The target was a DUF1436 family protein from Lacihabitans soyangensis.

Target sequence: MVAAKFEFYSKNDYLFFQNHQKKNSFSMIKRDCSALLFNNDLYLIVQKGTESLSIPTEKFYKLSILDNSKYIGSLVKETLYSYIPDRTRLGREDWKKADDTLLKAVEFKTVKKLFDSVKIVNIFSRDNKLILLPYKNSGYNKSGSKSIDDKMITTDLESVTDFELGEMLKQAFEIATLEV

Starting binder sequence: QIGYFFSSEIDYNLSEEGGISPVNVVKSMIRKTDDIDYAIEIYEYFSERFHLSEDEREYLREIIESK

Modelled complex:
Amino acid sequence: MVAAKFEFYSKNDYLFFQNHQKKNSFSMIKRDCSALLFNNDLYLIVQKGTESLSIPTEKFYKLSILDNSKYIGSLVKETLYSYIPDRTRLGREDWKKADDTLLKAVEFKTVKKLFDSVKIVNIFSRDNKLILLPYKNSGYNKSGSKSIDDKMITTDLESVTDFELGEMLKQAFEIATLEV
Amino acid sequence: QIGYFFSSEIDYNLSEEGGISPVNVVKSMIRKTDDIDYAIEIYEYFSERFHLSEDEREYLREIIESK
């Protein structure tokens, strides 16, 4: 009797409903930034979009991973909200310039030395979903790094406090590895 | 260094792509364009820039050849 009251909706009805919700998210707002850690020096890199990848801009914040979590979280939000959406196609000169811009910001001489020296956390949002994604950095000569997907930290962008976000970034860097 | 220097513009279907890694980011860049010459430019620059292994380079060449 009770089991007979559970109506079986067709699979197509479910797929139709899911597709309508996912269609609406197609125009979602995308933002990202990079967090790099060298010893205790924390760099938050403002990025801009391109046709392919976002690239670093000249804007960045330098602070300490030991700073107050509320301060760190406030700068993470500032860095993320400074993202410049764009779809410009870039070529070799633009990619070289992006590398040079990053090296200047973090005061490293070469991309290889930078990559061999830092822990990495990528931070990105899609509408209200915010993700901090720690990386396993195996060093420049081993094809770089790979995200640690099962250890990502997810929260709501609109409701996360500055303190909570700073704590989450510290946690993400405890998870991130540098194994050169 | 992909994704952390250049962004997570890749829609993260992390489980299907095996996570965000240098070779997967280059693959995504190559797949986004219908311009074969641009795909080759991307491959040549980022294969060296990210120090991709020969196996990874061969895989990307196959992706380009299938376009």

All structures and effects on binding described here were computed, so they are plausible estimates rather than measurements.

## Variant 1

The binder substitutions Gly3→Gln/Glu44→Ala/Tyr45→Asn scored far below the starting design, which remained the template, the best design so far and the basis for each new variant. Binder Glu44 had formed a salt bridge with target Arg92, while Tyr45 lay against target Arg92, Trp95 and Lys96. Removing both a charge and an aromatic ring plausibly undermined this patch, although the variant could not be placed reliably on the target.

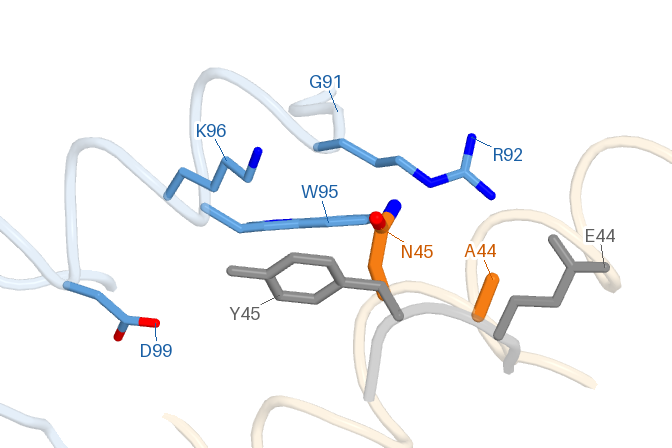
Tyr45→Asn/Glu44→Ala laid onto the template's pose near target Arg92, Trp95 and Lys96, with old side chains gray, new ones orange and target residues blue. Throughout, dashed lines are the polar contacts of just the one model drawn; the description keeps to bonds found in a majority of the models.

## Variant 2

With Glu41→Tyr/Glu44→Asn, predicted affinity decreased. Both binder glutamates had engaged target Arg92, Glu41 by packing and a hydrogen bond to its backbone, Glu44 by the salt bridge. The new binding mode was uncertain, but two neutral residues probably complemented the arginine less well.

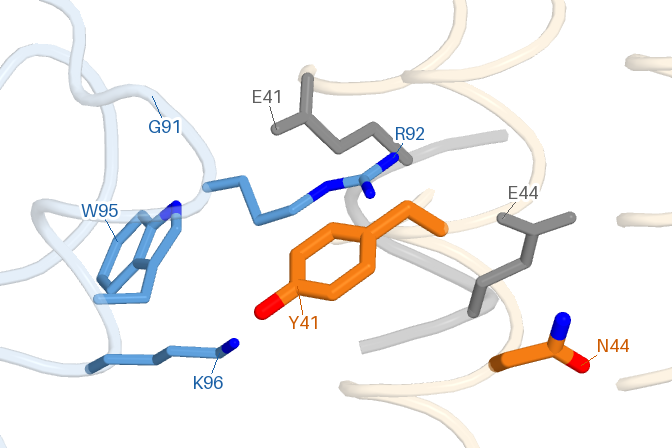
Glu41→Tyr/Glu44→Asn beside target Arg92 and Trp95.

## Variant 3

Tyr38→Asp/Glu48→Val/Glu56→Lys came out far behind in the prediction, with no dependable placement. Binder Tyr38 had rested against target Arg89 and Trp95 and hydrogen-bonded to the backbone of Leu90, whereas the two glutamates had contributed little direct contact. Loss of the ring was therefore the likeliest cause, though the altered charges may also have mattered.

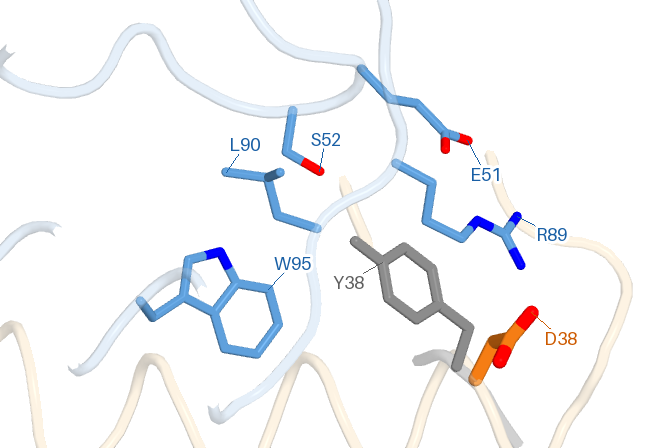
Tyr38→Asp laid onto the template's pose near target Arg89, Leu90 and Trp95.

## Variant 4

Asp11→Leu/Leu14→Met/Tyr45→Trp was far inferior by the score. In the template, binder Asp11 paired with target Lys30, and Leu14 touched target Asp149. Leucine could not reproduce that salt bridge, and tryptophan may have fitted poorly where Tyr45 had sat in helix 3. The modelled complex was too uncertain to check either idea.

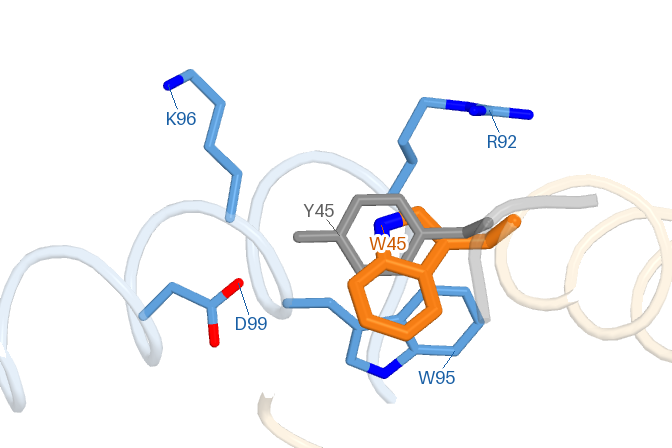
Tyr45→Trp beside target Arg92, Trp95, Lys96 and Asp99.

## Variant 5

Glu9→Gln/Tyr38→Arg/His51→Ile decreased predicted affinity sharply and left the binder's position unresolved. Binder Glu9 had contacted target Ser52 and Leu53, and His51 had engaged target Tyr140 and Ser143. Replacing Tyr38 again removed its ring, this time adding a positive charge that target Arg89 might repel.

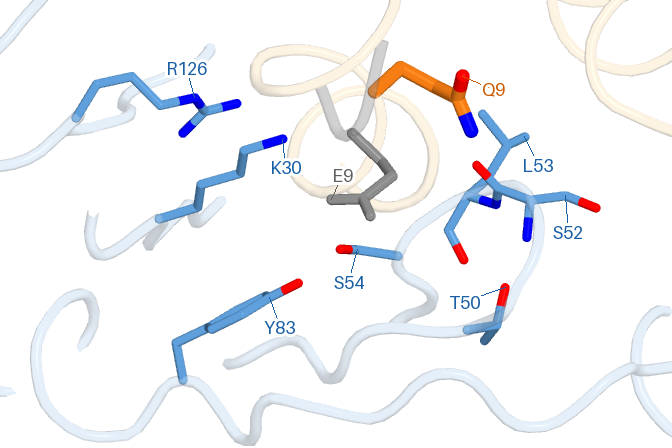
Glu9→Gln laid onto the template's pose near target Ser52 and Leu53.

## Variant 6

Gln1→Met/Phe5→Tyr/Glu48→Asp scored above the template and replaced it. Binder Met1 settled against target Val111 and Phe115, a nonpolar surface suited to methionine. The binder shifted, and its Tyr4 took over the hydrophobic patch that Phe5 had occupied, formed by target Leu36, Leu102, Leu114 and Phe115. Binder Tyr5 instead met target Leu53 and Ile55 and hydrogen-bonded to Asp99. Position 48 made no lasting contact before or after, so the gain probably came from the rearranged N-terminal loop.

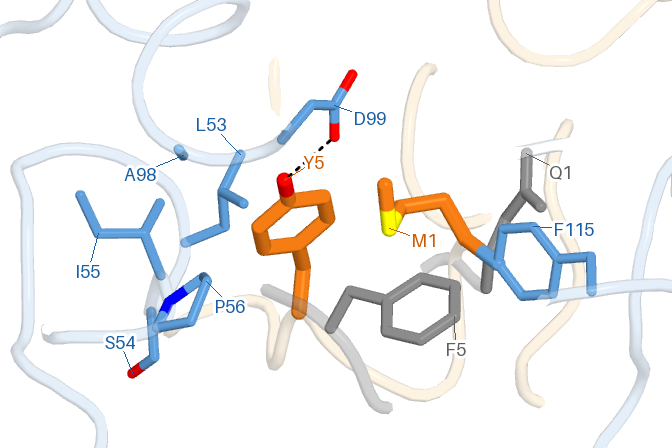
Phe5→Tyr/Gln1→Met with target Leu53, Ile55, Asp99 and Phe115.

## Variant 7

Leu14→Val/Tyr38→Phe came out far behind the new template and yielded no trustworthy pose. Binder Leu14 had packed against target Tyr14 and made a backbone hydrogen bond to target Lys11. Phenylalanine at position 38 kept the ring but lacked the hydroxyl needed to bond to target Leu90. That loss, the shorter reach of valine, or both could explain why two conservative substitutions cost so much.

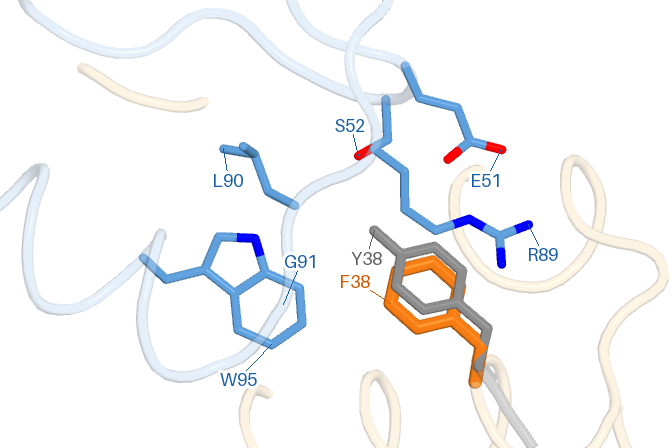
Tyr38→Phe near target Arg89, Leu90 and Trp95.

## Variant 8

Tyr4→Phe/Tyr5→Lys/Phe6→Pro scored about level with the template, which was retained. The loop slid along the target: binder Phe4 moved to target Leu53, Ile55 and Trp95, while binder Ile2 took its place at target Leu36 and Leu114. Lys5 gained a salt bridge with target Asp32 and inherited Phe6's backbone pairing with target Ser54, while Pro6 only grazed the surface. Gains and losses apparently cancelled.

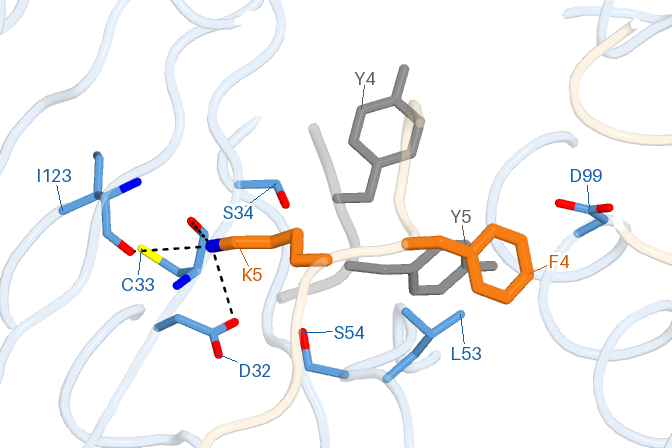
Tyr4→Phe/Tyr5→Lys near target Asp32, Leu53 and Ser54, with the old binder laid onto the new pose.

## Variant 9

Leu14→Tyr/Arg49→Lys/Phe50→Val was inferior by the score. Binder Arg49 had formed a salt bridge with target Asp99, which lysine did not maintain despite its like charge. The new tyrosine lost Leu14's contacts with target Lys11 and Tyr14, and Val50 found no stable partner. The pose also shifted, costing binder Tyr5 its hydrogen bond to target Asp99.

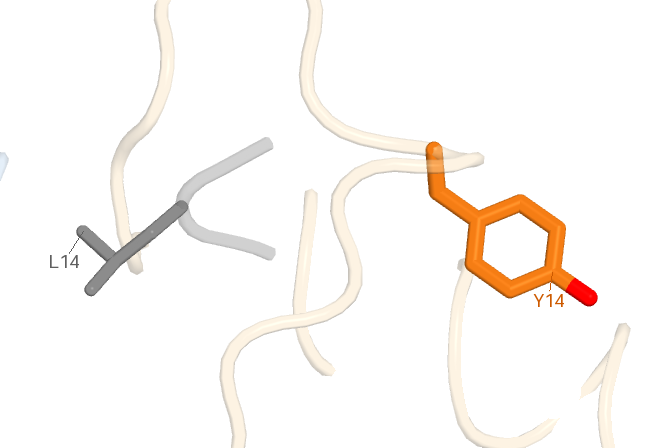
Leu14→Tyr, with the old binder laid onto the new pose and no target residue near enough to draw.

## Variant 10

Predicted affinity decreased steeply with Tyr5→Gln/Glu16→Leu/Phe46→Gln. Binder Tyr5 and Phe46 had together covered target Leu53, Ile55 and Trp95, but in the shifted pose the glutamines made only glancing contact. Flexible polar side chains were presumably poor substitutes for rings on this hydrophobic surface. Binder position 16 also lost its backbone hydrogen bond to target Lys11.

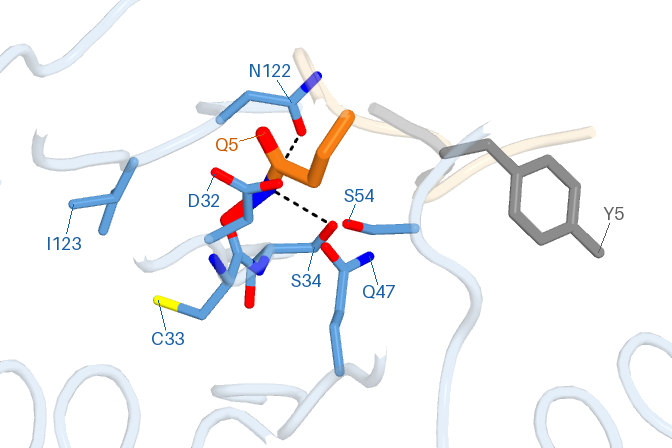
Tyr5→Gln near target Gln47, Ser54 and Asn122.

## Variant 11

Ser8→Ala/Glu16→His/Ile20→Thr scored below the template. Each new binder residue found a partner: Ala8 met target Phe124, His16 met target Tyr14, and Thr20 hydrogen-bonded to target Tyr135 and Ser147. However, the backbone pairings of binder positions 6, 8 and 20 with target Ser54, Ser52 and Ser147, respectively, disappeared. The new side-chain contacts seemingly did not compensate.

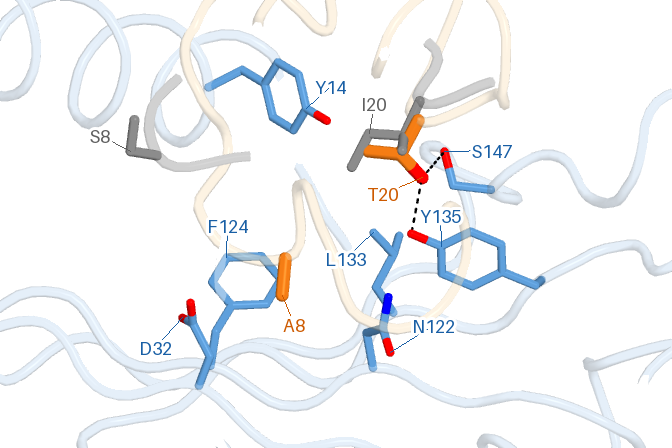
Ile20→Thr/Ser8→Ala with target Phe124, Tyr135 and Ser147.

## Variant 12

Ser8→Glu/Asp11→Arg/Ile42→Leu came out behind in the prediction. Binder Glu8 reached target Lys30 and Arg126 but gave up the backbone pairing with Ser52. Arg11 lost the hydrogen bonds that aspartate had made to target Tyr14 and Gln18. In helix 3, Leu42 only brushed target Trp95, and binder Tyr38 also stopped packing against it, suggesting that side-chain shape mattered there as well as hydrophobicity.

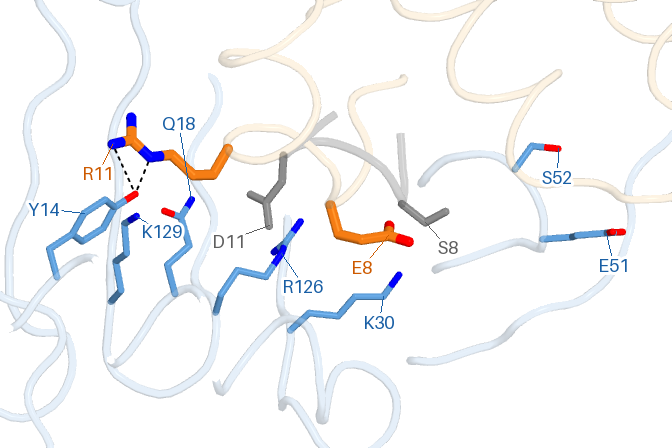
Asp11→Arg/Ser8→Glu near target Tyr14, Gln18, Lys30 and Arg126.

## Variant 13

Tyr5→Gly/Phe6→His/Asp35→Glu was superior by the score and became the template. Binder Gly5 paired with the backbone of target Ser54, as Phe6 had done, while His6 kept a ring against target Phe124 and added a hydrogen bond to Arg126. Glu35 preserved the salt bridge with target Arg89.

As the pose shifted, binder Met1 reached target Tyr135 and Ser145, and Ile2 reached target Leu36, while Tyr4 left target Leu102 and Phe115. Glycine's flexibility may have helped the loop settle. A ring at position 5 was evidently dispensable in this setting, which hinted that the loss of binder Phe46 had mattered in variant 10.

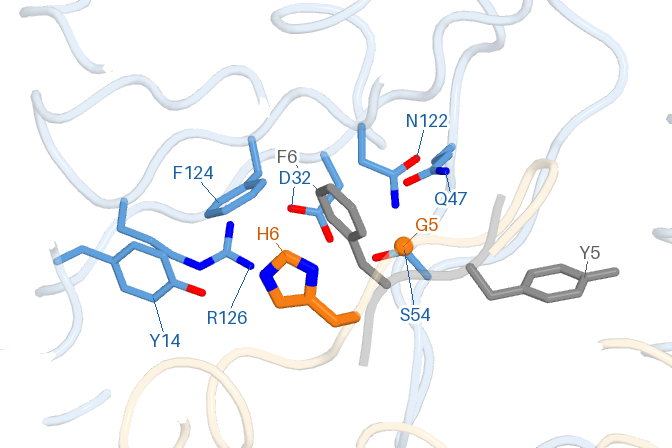
Phe6→His/Tyr5→Gly with target Ser54, Phe124 and Arg126.

## Variant 14

Leu14→Met/Tyr45→Phe/Phe46→Leu scored far below this template. Binder Tyr45 had packed against target Arg92, Trp95 and Lys96, hydrogen-bonding to Asp99 and to the backbone of the latter two. Phe45 kept only the Trp95 contact, suggesting that the hydroxyl had helped seat the ring. Binder Leu46 also fell short of target Leu53, and Met14 lost the packing against target Tyr14 and Leu15, so no single substitution could be blamed.

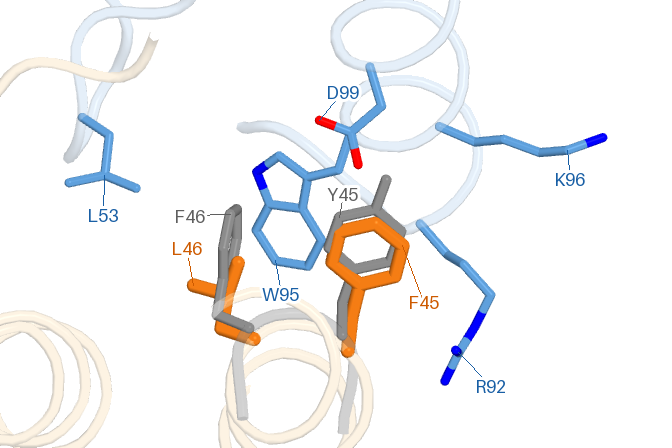
Tyr45→Phe/Phe46→Leu near target Leu53, Trp95 and Asp99.

## Variant 15

With Ile10→Phe/His51→Gly, predicted affinity increased, and both substitutions were kept. Their own contacts did not explain the gain: binder position 10 had no lasting partner before or after, and Gly51 gave up histidine's packing against target Tyr140 and Asn141. The benefit may have been indirect, since binder Asp48 gained a backbone hydrogen bond to target Tyr140, Glu44 regained its salt bridge with target Arg92, and Ile20 again paired with the backbone of target Ser147.

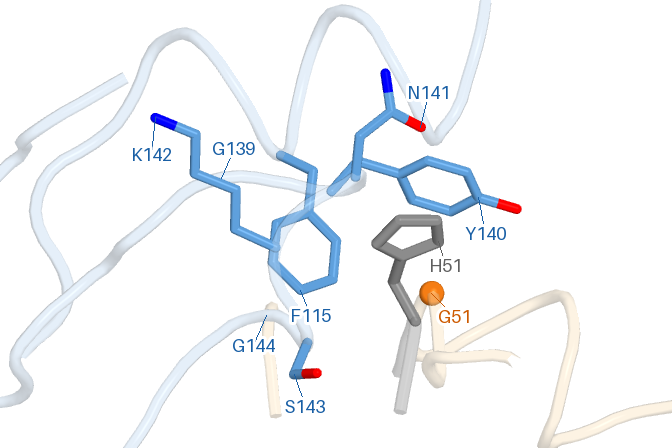
His51→Gly near target Tyr140, Asn141 and Ser143.

## The resulting binder

Variant 15 was the best design overall, scoring far above the start with a confidently predicted interface. It carried Gln1→Met/Phe5→Gly/Phe6→His/Ile10→Phe/Asp35→Glu/Glu48→Asp/His51→Gly.

Final binder sequence: MIGYGHSSEFDYNLSEEGGISPVNVVKSMIRKTDEIDYAIEIYEYFSDRFGLSEDEREYLREIIESK

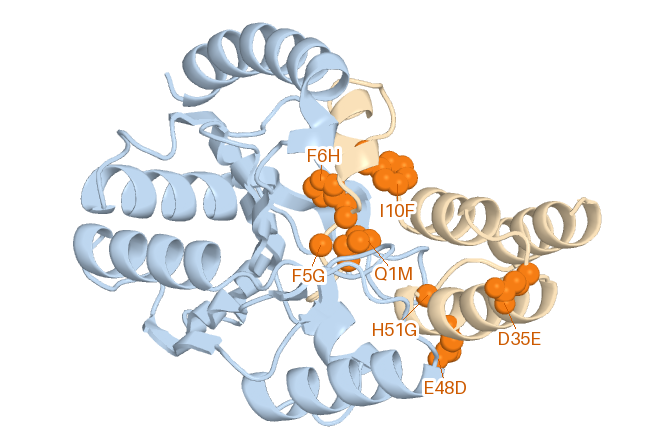
The final complex, with the target pale blue, the binder pale orange and side chains that differ from the start as orange spheres.

## What the predictions favored

Because substitutions always came in groups, preferences at single positions remained inferences. In binder helix 3, the predictions favored aromatic rings around target Trp95: tyrosines at 38 and 45, whose hydroxyls could also form hydrogen bonds, and phenylalanine at 46. Complementary charges surrounded them, with acidic binder residues at 35, 41 and 44 facing target Arg89 and Arg92, and binder Arg49 facing target Asp99.

The binder's N-terminal loop was more adaptable. Its best-scoring arrangement placed Met1 on target Tyr135, Ile2 in the hydrophobic patch around target Leu36 and Phe115, and Tyr4 on target Leu53 and Ile55. Gly5 paired with the backbone of target Ser54, and His6 lay against target Phe124. Further along, the predictions favored keeping binder Asp11, finally paired with target Arg126, together with Leu14 and Ile20, whose backbone bonded to target Ser147.

The changes to avoid were those recurring in lower-scoring variants: replacing binder Tyr38, Tyr45, Phe46 or Leu14, even conservatively, removing the acids facing target Arg92, and trading backbone pairing for side-chain contacts.